The binder covers a target surface built around an exposed β-strand edge, with hydrophobic side chains beside it and loops and short helices at one end. The target is an FAD dependent oxidoreductase domain-containing protein from Pseudomonadota, and the design is a 64-residue minibinder. All structures and outcomes here are computed, and none has been tested by experiment.

Target: MPCVLEVDNLINAAGLGAVALTRNWQWLPASQKPQQWYARGVYFSYSGQHSFRQLVYPLPEPGGLGVHLTLDLAGQIRFGPDLEWIEREDYSVQLERKAAFVDAIRRWWPRLNPEKLQPAYAGIRPKLAGPDSGFRDFRIDGPPQHGVAGLVNLFGIESPGLTACLAIADEVAERLR

Starting binder: KIILIIHQAYNDDDGKGRGEKVSLLALDEDRKEIYKSSRTVSSASEIPDAIQELLQELAKKFRR

Folding the sequences together gives this model.
Amino acid sequence: MPCVLEVDNLINAAGLGAVALTRNWQWLPASQKPQQWYARGVYFSYSGQHSFRQLVYPLPEPGGLGVHLTLDLAGQIRFGPDLEWIEREDYSVQLERKAAFVDAIRRWWPRLNPEKLQPAYAGIRPKLAGPDSGFRDFRIDGPPQHGVAGLVNLFGIESPGLTACLAIADEVAERLR
Amino acid sequence: KIILIIHQAYNDDDGKGRGEKVSLLALDEDRKEIYKSSRTVSSASEIPDAIQELLQELAKKFRR
Repeated sequence: MPCVLEVDNLINAAGLGAVALTRNWQWLPASQKPQQWYARGVYFSYSGQHSFRQLVYPLPEPGGLGVHLTLDLAGQIRFGPDLEWIEREDYSVQLERKAAFVDAIRRWWPRLNPEKLQPAYAGIRPKLAGPDSGFRDFRIDGPPQHGVAGLVNLFGIESPGLTACLAIADEVAERLR
Repeated sequence: KIILIIHQAYNDDDGKGRGEKVSLLALDEDRKEIYKSSRTVSSASEIPDAIQELLQELAKKFRR
């Protein structure tokens, strides 16, 4: 059965879906619905033997892939992330990315065994600026920005840490006052 | 008074990148949780429909 629910405050923190949520909101002006781009970062794990005990952040090269080496608590290596702008959500790890990772890693670790690189996962970040537009920070849009009482939209929020989450909550509370 | 929060979380940190989890959280005026539920979605385009389902579930809970 359809129901009507009346709420006093709505906080939209849906991440990648935050913009999509607003598309059906006829009461929110179109000028307040930003464009969102997708930036994919993929990671590979390494099952081979290694002697690394420290993180490695190679200096970026022009046009090159700056793959980081990180270690989990068990000492296992994870390589990544890269950055790729994509047109739609696609969490796949393409074979072409593995070859690029191998090339980038072998510039400083020639003994890498490529057969021990395994796809780990892909994350997608919501961006408020495209690849040609430079950097744009996340947005916290409250009534002063869009004129809708009780609504806060958080656009472009990736995955903030615990401390950033608390600061965002304080900002949201102030904008709802 | 109801404060409604829609937020995203990753669904599975062991496998990573398995999909997205979207949650609906309802708080009362004292900021106490009165409802929390989630749906797993395979893309952000599914989030509006998933939230509509959660809102209908919440509204039924308060109709009594």

The binder's first strand pairs with the target through backbone hydrogen bonds running from target Asp8 to Ala14, while its helix rests against target Leu5, Leu16 and Leu21. Each variant makes swaps in the best design so far and is compared with it.

## Variant 1: L4F/Q8L/D12P

Binder Leu4 packs on target Val7 within the paired strand, Gln8 hydrogen-bonds to the backbone of target Ala13 and Leu16, and Asp12 has no steady contact. The swaps are predicted to impair binding. The binder cannot be placed reliably, so the cause is unclear.

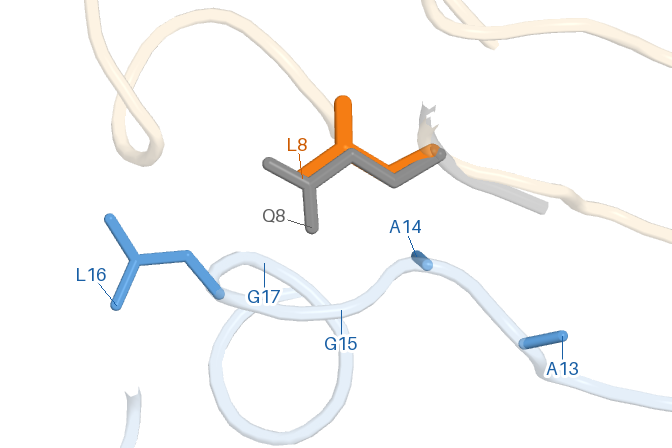
Q8L near target Ala13, Ala14 and Leu16, with the old side chain gray, the new one orange and target residues blue. Here and below, any dashes link polar atoms that lie close in one sampled model; the text goes by what most predictions agree on, which may be fewer bonds.

## Variant 2: I2L/P48Y

Binder Ile2 lies against target Val7, and Pro48 against target Ala20 and Leu21. This variant ranks worse, with no dependable docking position. Leucine favors strands less than isoleucine does, and tyrosine may crowd the helix contact; either could contribute.

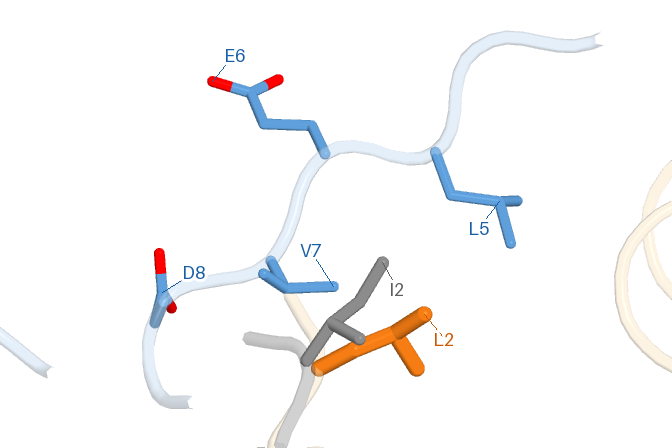
I2L beside target Val7 and Asp8.

## Variant 3: I6F/A44R

Binder Ile6 packs on target Leu10 and Leu21, while Ala44 touches target Leu16 and bonds to Glu89 through its backbone. The pair is expected to hurt greatly. The model settles on no clear complex, perhaps because both swaps add bulk where the surfaces already meet.

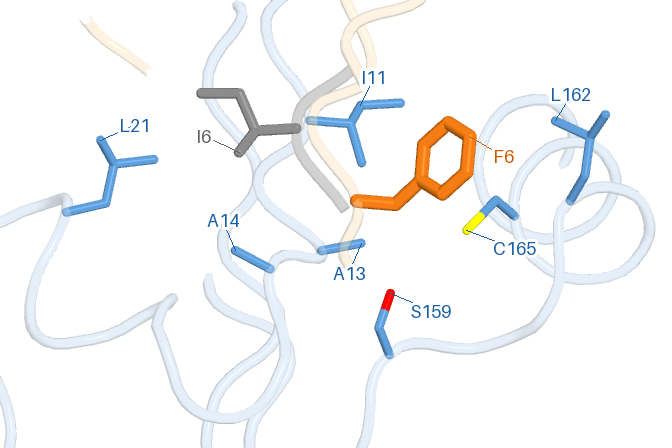
I6F among target Ile11, Ala13, Ala14 and Leu21.

## Variant 4: I47L/P48Q

Binder Ile47 grazes target Ala14, Gly17 and Leu21, next to Pro48 on target Ala20 and Leu21. Binding is predicted to suffer, and the placement is again uncertain. A long polar glutamine may suit this hydrophobic patch poorly, though its effect is not isolated.

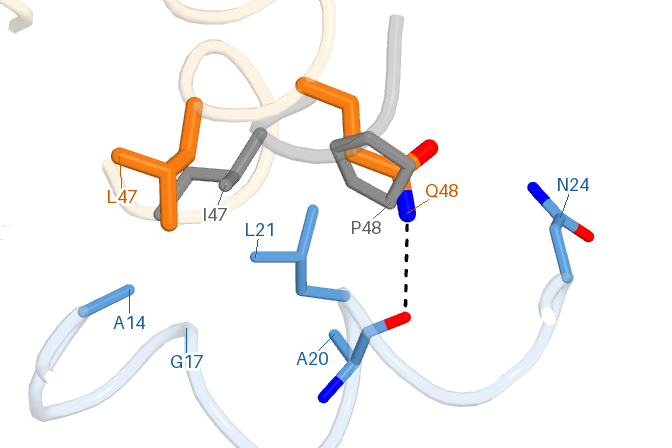
I47L/P48Q facing target Gly17, Ala20 and Leu21.

## Variant 5: S43K/A44N

Binder Ser43 brushes target Glu89, and Ala44 sits on target Leu16. The variant ranks worse. Lys43 forms no salt bridge, while Asn44 adds hydrogen bonds to target Glu89 and the Gly17 backbone. These gains do not explain the result, though burying a polar group may cost more than its bonds repay.

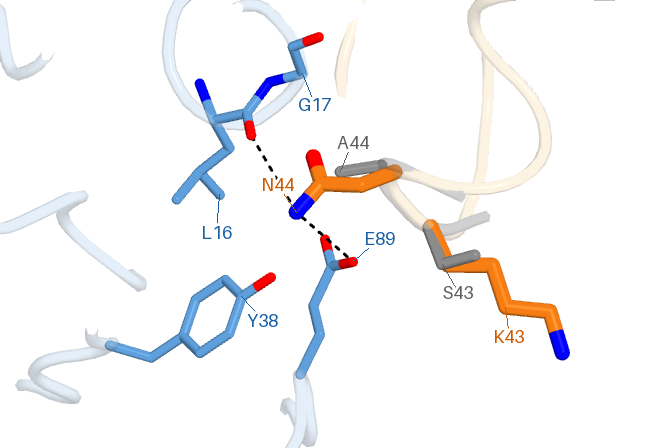
S43K/A44N near target Leu16, Gly17 and Glu89.

## Variant 6: L4W/P48T

Binder Leu4 covers target Val7, and Pro48 meets target Ala20 and Leu21. These swaps are expected to hurt. The binder shifts: Trp4 lies on target Ile11 and Val172, its strand hydrogen bonds are lost, and Thr48 makes only glancing contact. Tryptophan may be too large for the original pairing.

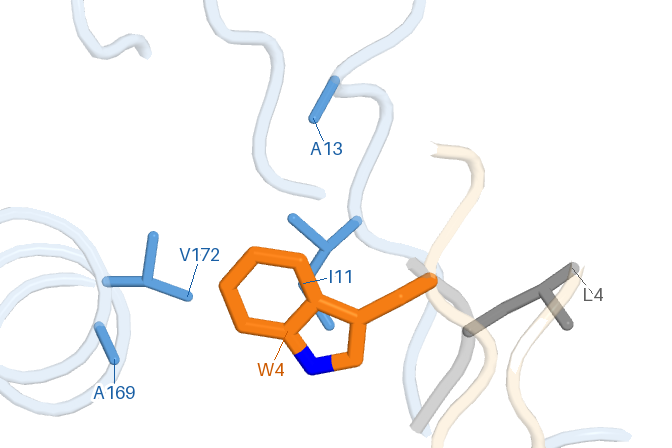
L4W near target Ile11 and Val172, with the old binder laid onto the new pose.

## Variant 7: L4F/Q8L/K60E

The strand swaps of variant 1, at binder Leu4 (on target Val7) and Gln8 (on target Ala13 to Leu16), now accompany one at Lys60, which has no lasting contact. The combination ranks worse and gives no trustworthy complex. The shared pair falls under suspicion, but neither member can be singled out.

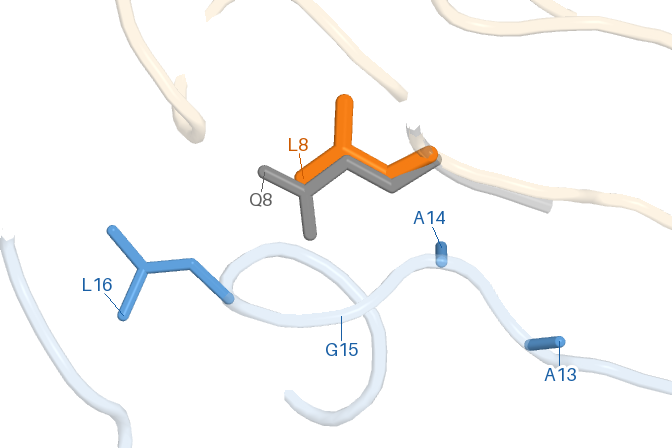
Q8L alongside target Ala13, Ala14, Gly15 and Leu16.

## Variant 8: E20Q

Binder Glu20 hydrogen-bonds to target Tyr91 and lies close to target Glu89. The swap is predicted to improve binding and is carried forward. Gln20 bonds to both residues, and binder His7 moves from target Ala13 toward Ser159, Pro160 and Leu162. The likely reason is that a neutral amide removes the repulsion between two carboxylates while keeping their reach and hydrogen bonding.

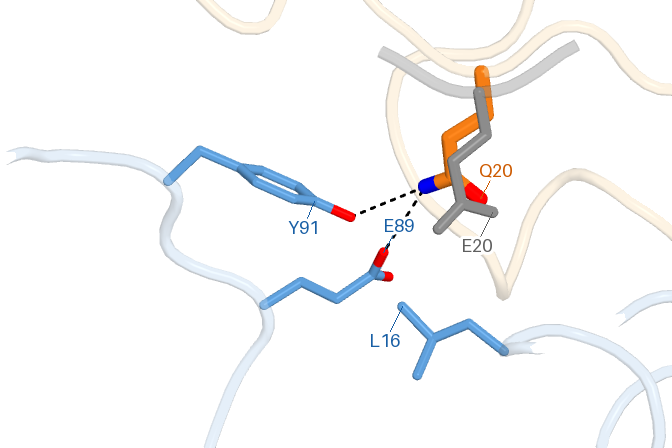
E20Q beside target Glu89 and Tyr91.

## Variant 9: D12P/Q56P

Neither binder Asp12, in a loop, nor Gln56, in the helix, touches the target steadily. The variant ranks better, and both prolines stay. Neither gains a steady contact here, so the contacts offer no explanation. Proline restricts the backbone and might favor a useful loop shape or helix bend.

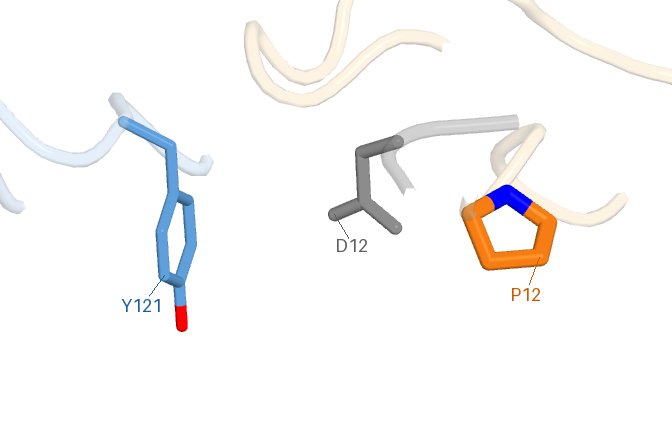
D12P near target Tyr121.

## Variant 10: L27N/K60E

Binder Leu27 now packs on target Leu166, while Lys60 remains off the interface. Together the swaps are expected to hurt. Asn27 loses the packing, and binder His7 and Gln8 lose their bonds to target Pro160 and Ser159. Loosening along this stretch may be responsible, but the two swaps cannot be separated.

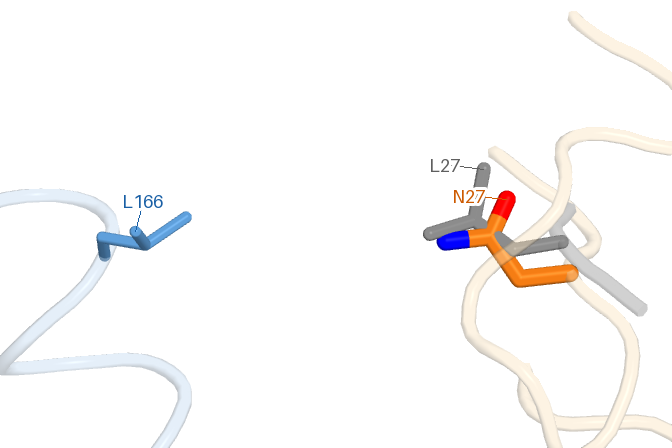
L27N opposite target Leu166.

## Variant 11: L4F/K16N

Binder Leu4 contacts target Val7 and Leu10, and Lys16 just reaches target Tyr91. Predicted binding is about unchanged, and the swaps are not kept. Phe4 retains Val7 and the strand bonds but loses Leu10, and Asn16 has no steady partner. Phenylalanine seems tolerable here, with no evident gain.

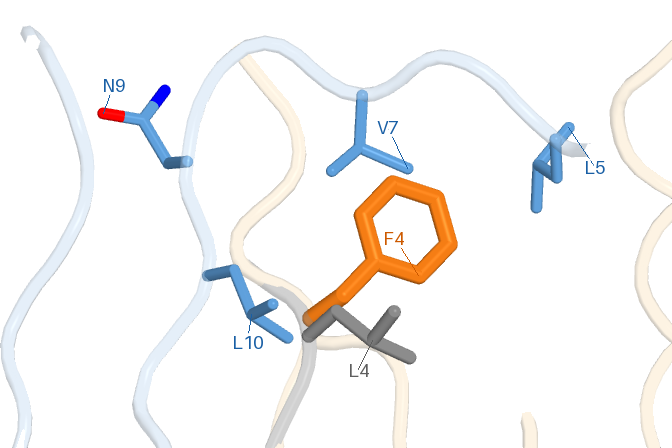
L4F near target Val7, Asn9 and Leu10.

## Variant 12: Q8L/L27N

Binder Gln8 packs on target Ala14 and bonds through its backbone to target Ser159; Leu27 rests on target Leu166. The pair is expected to help and joins the best design so far. Leu8 regains the backbone pairing with target Ala13, while Asn27 only skims target Ile168. Binder Ile3 and Ile5 pick up target Ile11 and Ala167, and His7 bonds to target Thr163.

A better seated strand is a plausible reason. Both swaps appeared earlier in variants that ranked worse, so their value probably depends on the surrounding sequence.

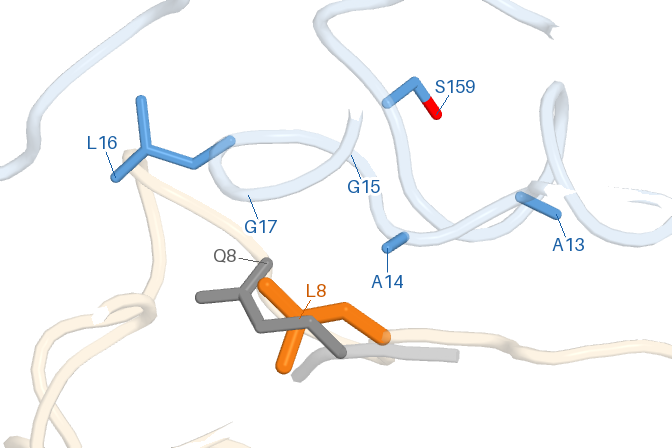
Q8L near target Ala13, Ala14 and Ser159.

## Variant 13: I2K

Binder Ile2 packs on target Val7 and pairs with the backbone of target Asp8 and Asn9. This single swap is predicted to impair binding. Lys2 keeps those contacts, but binder Ile3, Ile5 and His7 lose target Ile11, Ala167 and the Pro160 bond, respectively. Branched isoleucine may hold the strand in shape better than flexible lysine.

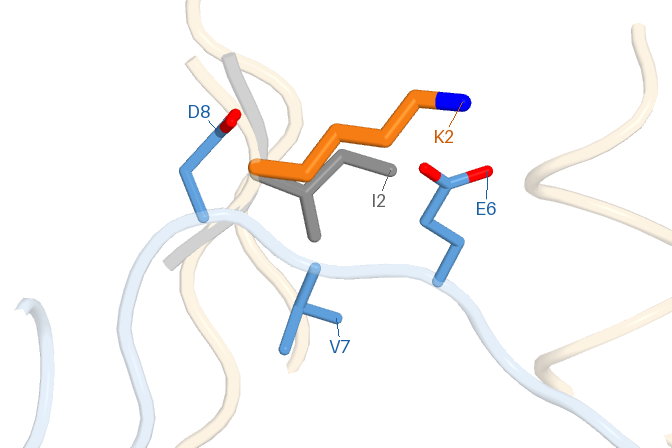
I2K beside target Glu6, Val7 and Asp8.

## Variant 14: L8S/A44Y

Binder Leu8 lies on target Ala14, and Ala44 on target Leu16. The variant ranks worse. Ser8 preserves the pairing and Tyr44 adds packing on target Tyr38 and Glu89, yet binder His7 loses its bonds to target Pro160 and Thr163. The large ring may nudge the binder aside, or serine may support the strand less well.

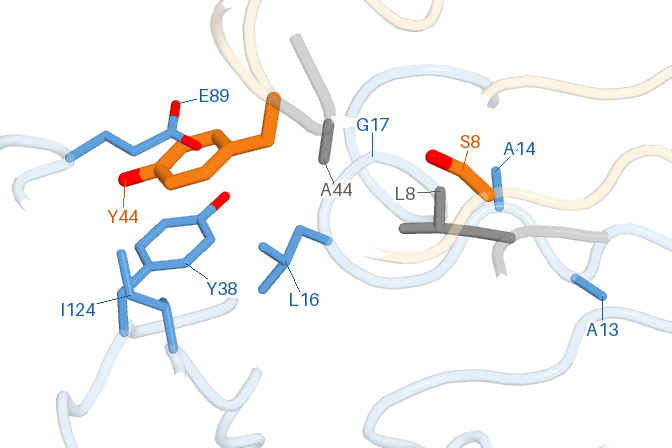
L8S/A44Y among target Ala14, Leu16, Tyr38 and Glu89.

## Variant 15: L8V/S42A

Binder Leu8 pairs with target Ala13 and touches Ala14; Ser42 lightly meets target Tyr91. The ranking hardly moves, so the best design so far stands. Both new residues keep their predecessors' contacts, suggesting that position 8 accepts a smaller hydrophobic side chain.

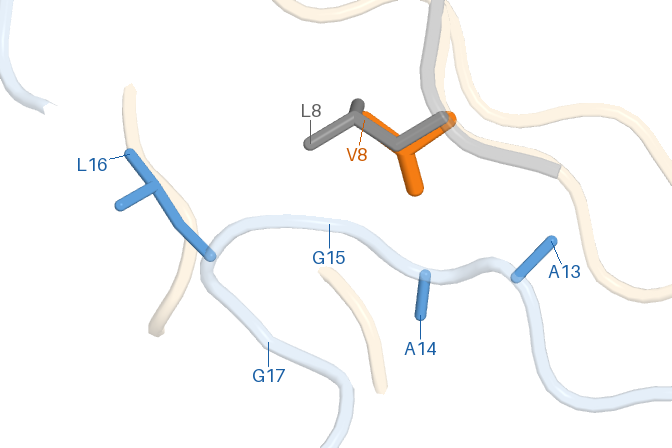
L8V next to target Ala13 and Ala14.

## Variant 16: N27F/R31K

Binder Asn27 grazes target Ile168, while Arg31 forms a salt bridge with target Asp170 and bonds to the Ile168 backbone. These swaps are expected to hurt. Both new residues pack on target Leu166, and Lys31 keeps the salt bridge but loses the backbone bond. Binder His7 also leaves target Thr163. Arginine's extra hydrogen-bond donors may matter, or phenylalanine may pull the sheet toward a poorer fit.

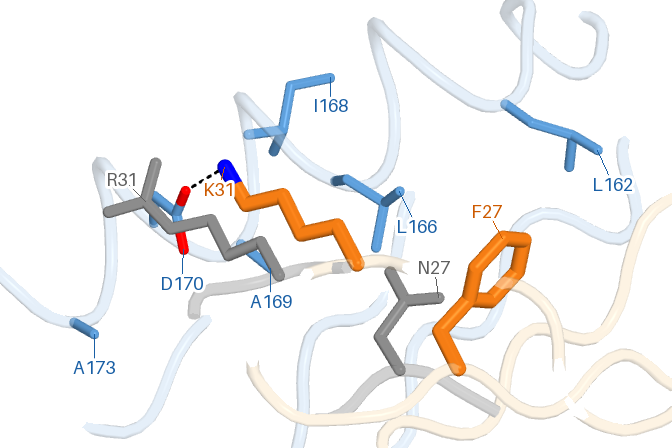
N27F/R31K facing target Leu166, Ile168 and Asp170.

## Variant 17: A9D/D13E/P48G

Binder Ala9 and Pro48 now only brush target Pro160 and Leu21, respectively. Asp13 bonds to target Tyr43 and Tyr121 and forms a salt bridge with target Arg125. The trio is predicted to improve binding and is kept.

Glu13 gives up Tyr43 and the salt bridge, bonding through its backbone to target Arg78 and Tyr121. Asp9 stays marginal and Gly48 has no steady contact, but binder His7 gains packing on target Pro160, Tyr10 on target Leu16, and Arg31 a bond to target Ala169. The binder may settle more closely, though no one swap can take the credit.

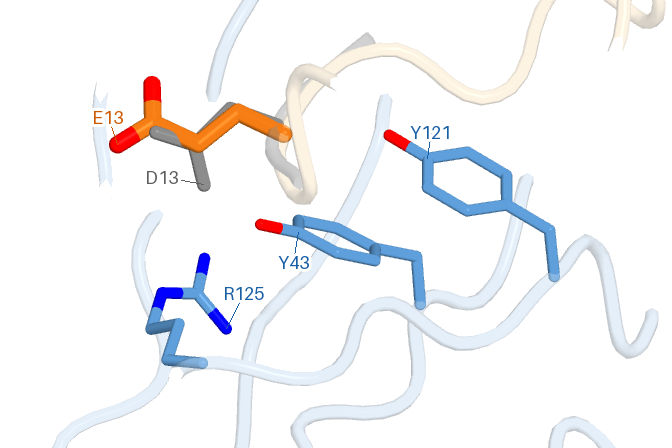
D13E near target Tyr43, Tyr121 and Arg125.

## What the target wants

The overall best design is variant 17, carrying Q8L/A9D/D12P/D13E/E20Q/L27N/P48G/Q56P. It ranks far better than the start, and its interface is predicted with confidence.

Final binder: KIILIIHLDYNPEDGKGRGQKVSLLANDEDRKEIYKSSRTVSSASEIGDAIQELLPELAKKFRR

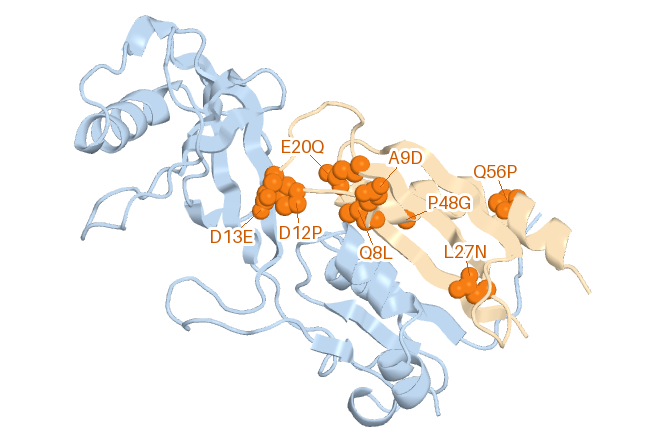
The final complex, with the target pale blue, the binder pale orange and side chains that differ from the start as orange spheres.

The predictions favor a hydrophobic strand, binder positions 2 to 8, paired with target Asp8 to Ala14. Ile2, Leu4 and Ile6 cover target Val7, Leu10 and Leu21, while Ile3 and Ile5 cover target Ile11 and Ala167. Position 8 takes leucine or valine. In the final model, binder Tyr10 packs on target Leu16 and Tyr91, Pro12 on target Gly123 and Arg125, and Leu55, Pro56 and Leu58 on target Cys3 or Leu5.

The favored polar residues on the binder are His7 bonding to target Pro160 and Thr163, a neutral amide at 20 near target Glu89 and Tyr91, and Arg31 at target Asp170. Small residues appear to suit binder positions 44 and 48.

The predictions argue against an acid at binder position 20 and lysine at 2. Less certainly, since these swaps always came with others, they disfavor tryptophan at 4, phenylalanine at 6, and added bulk at 44 or 48.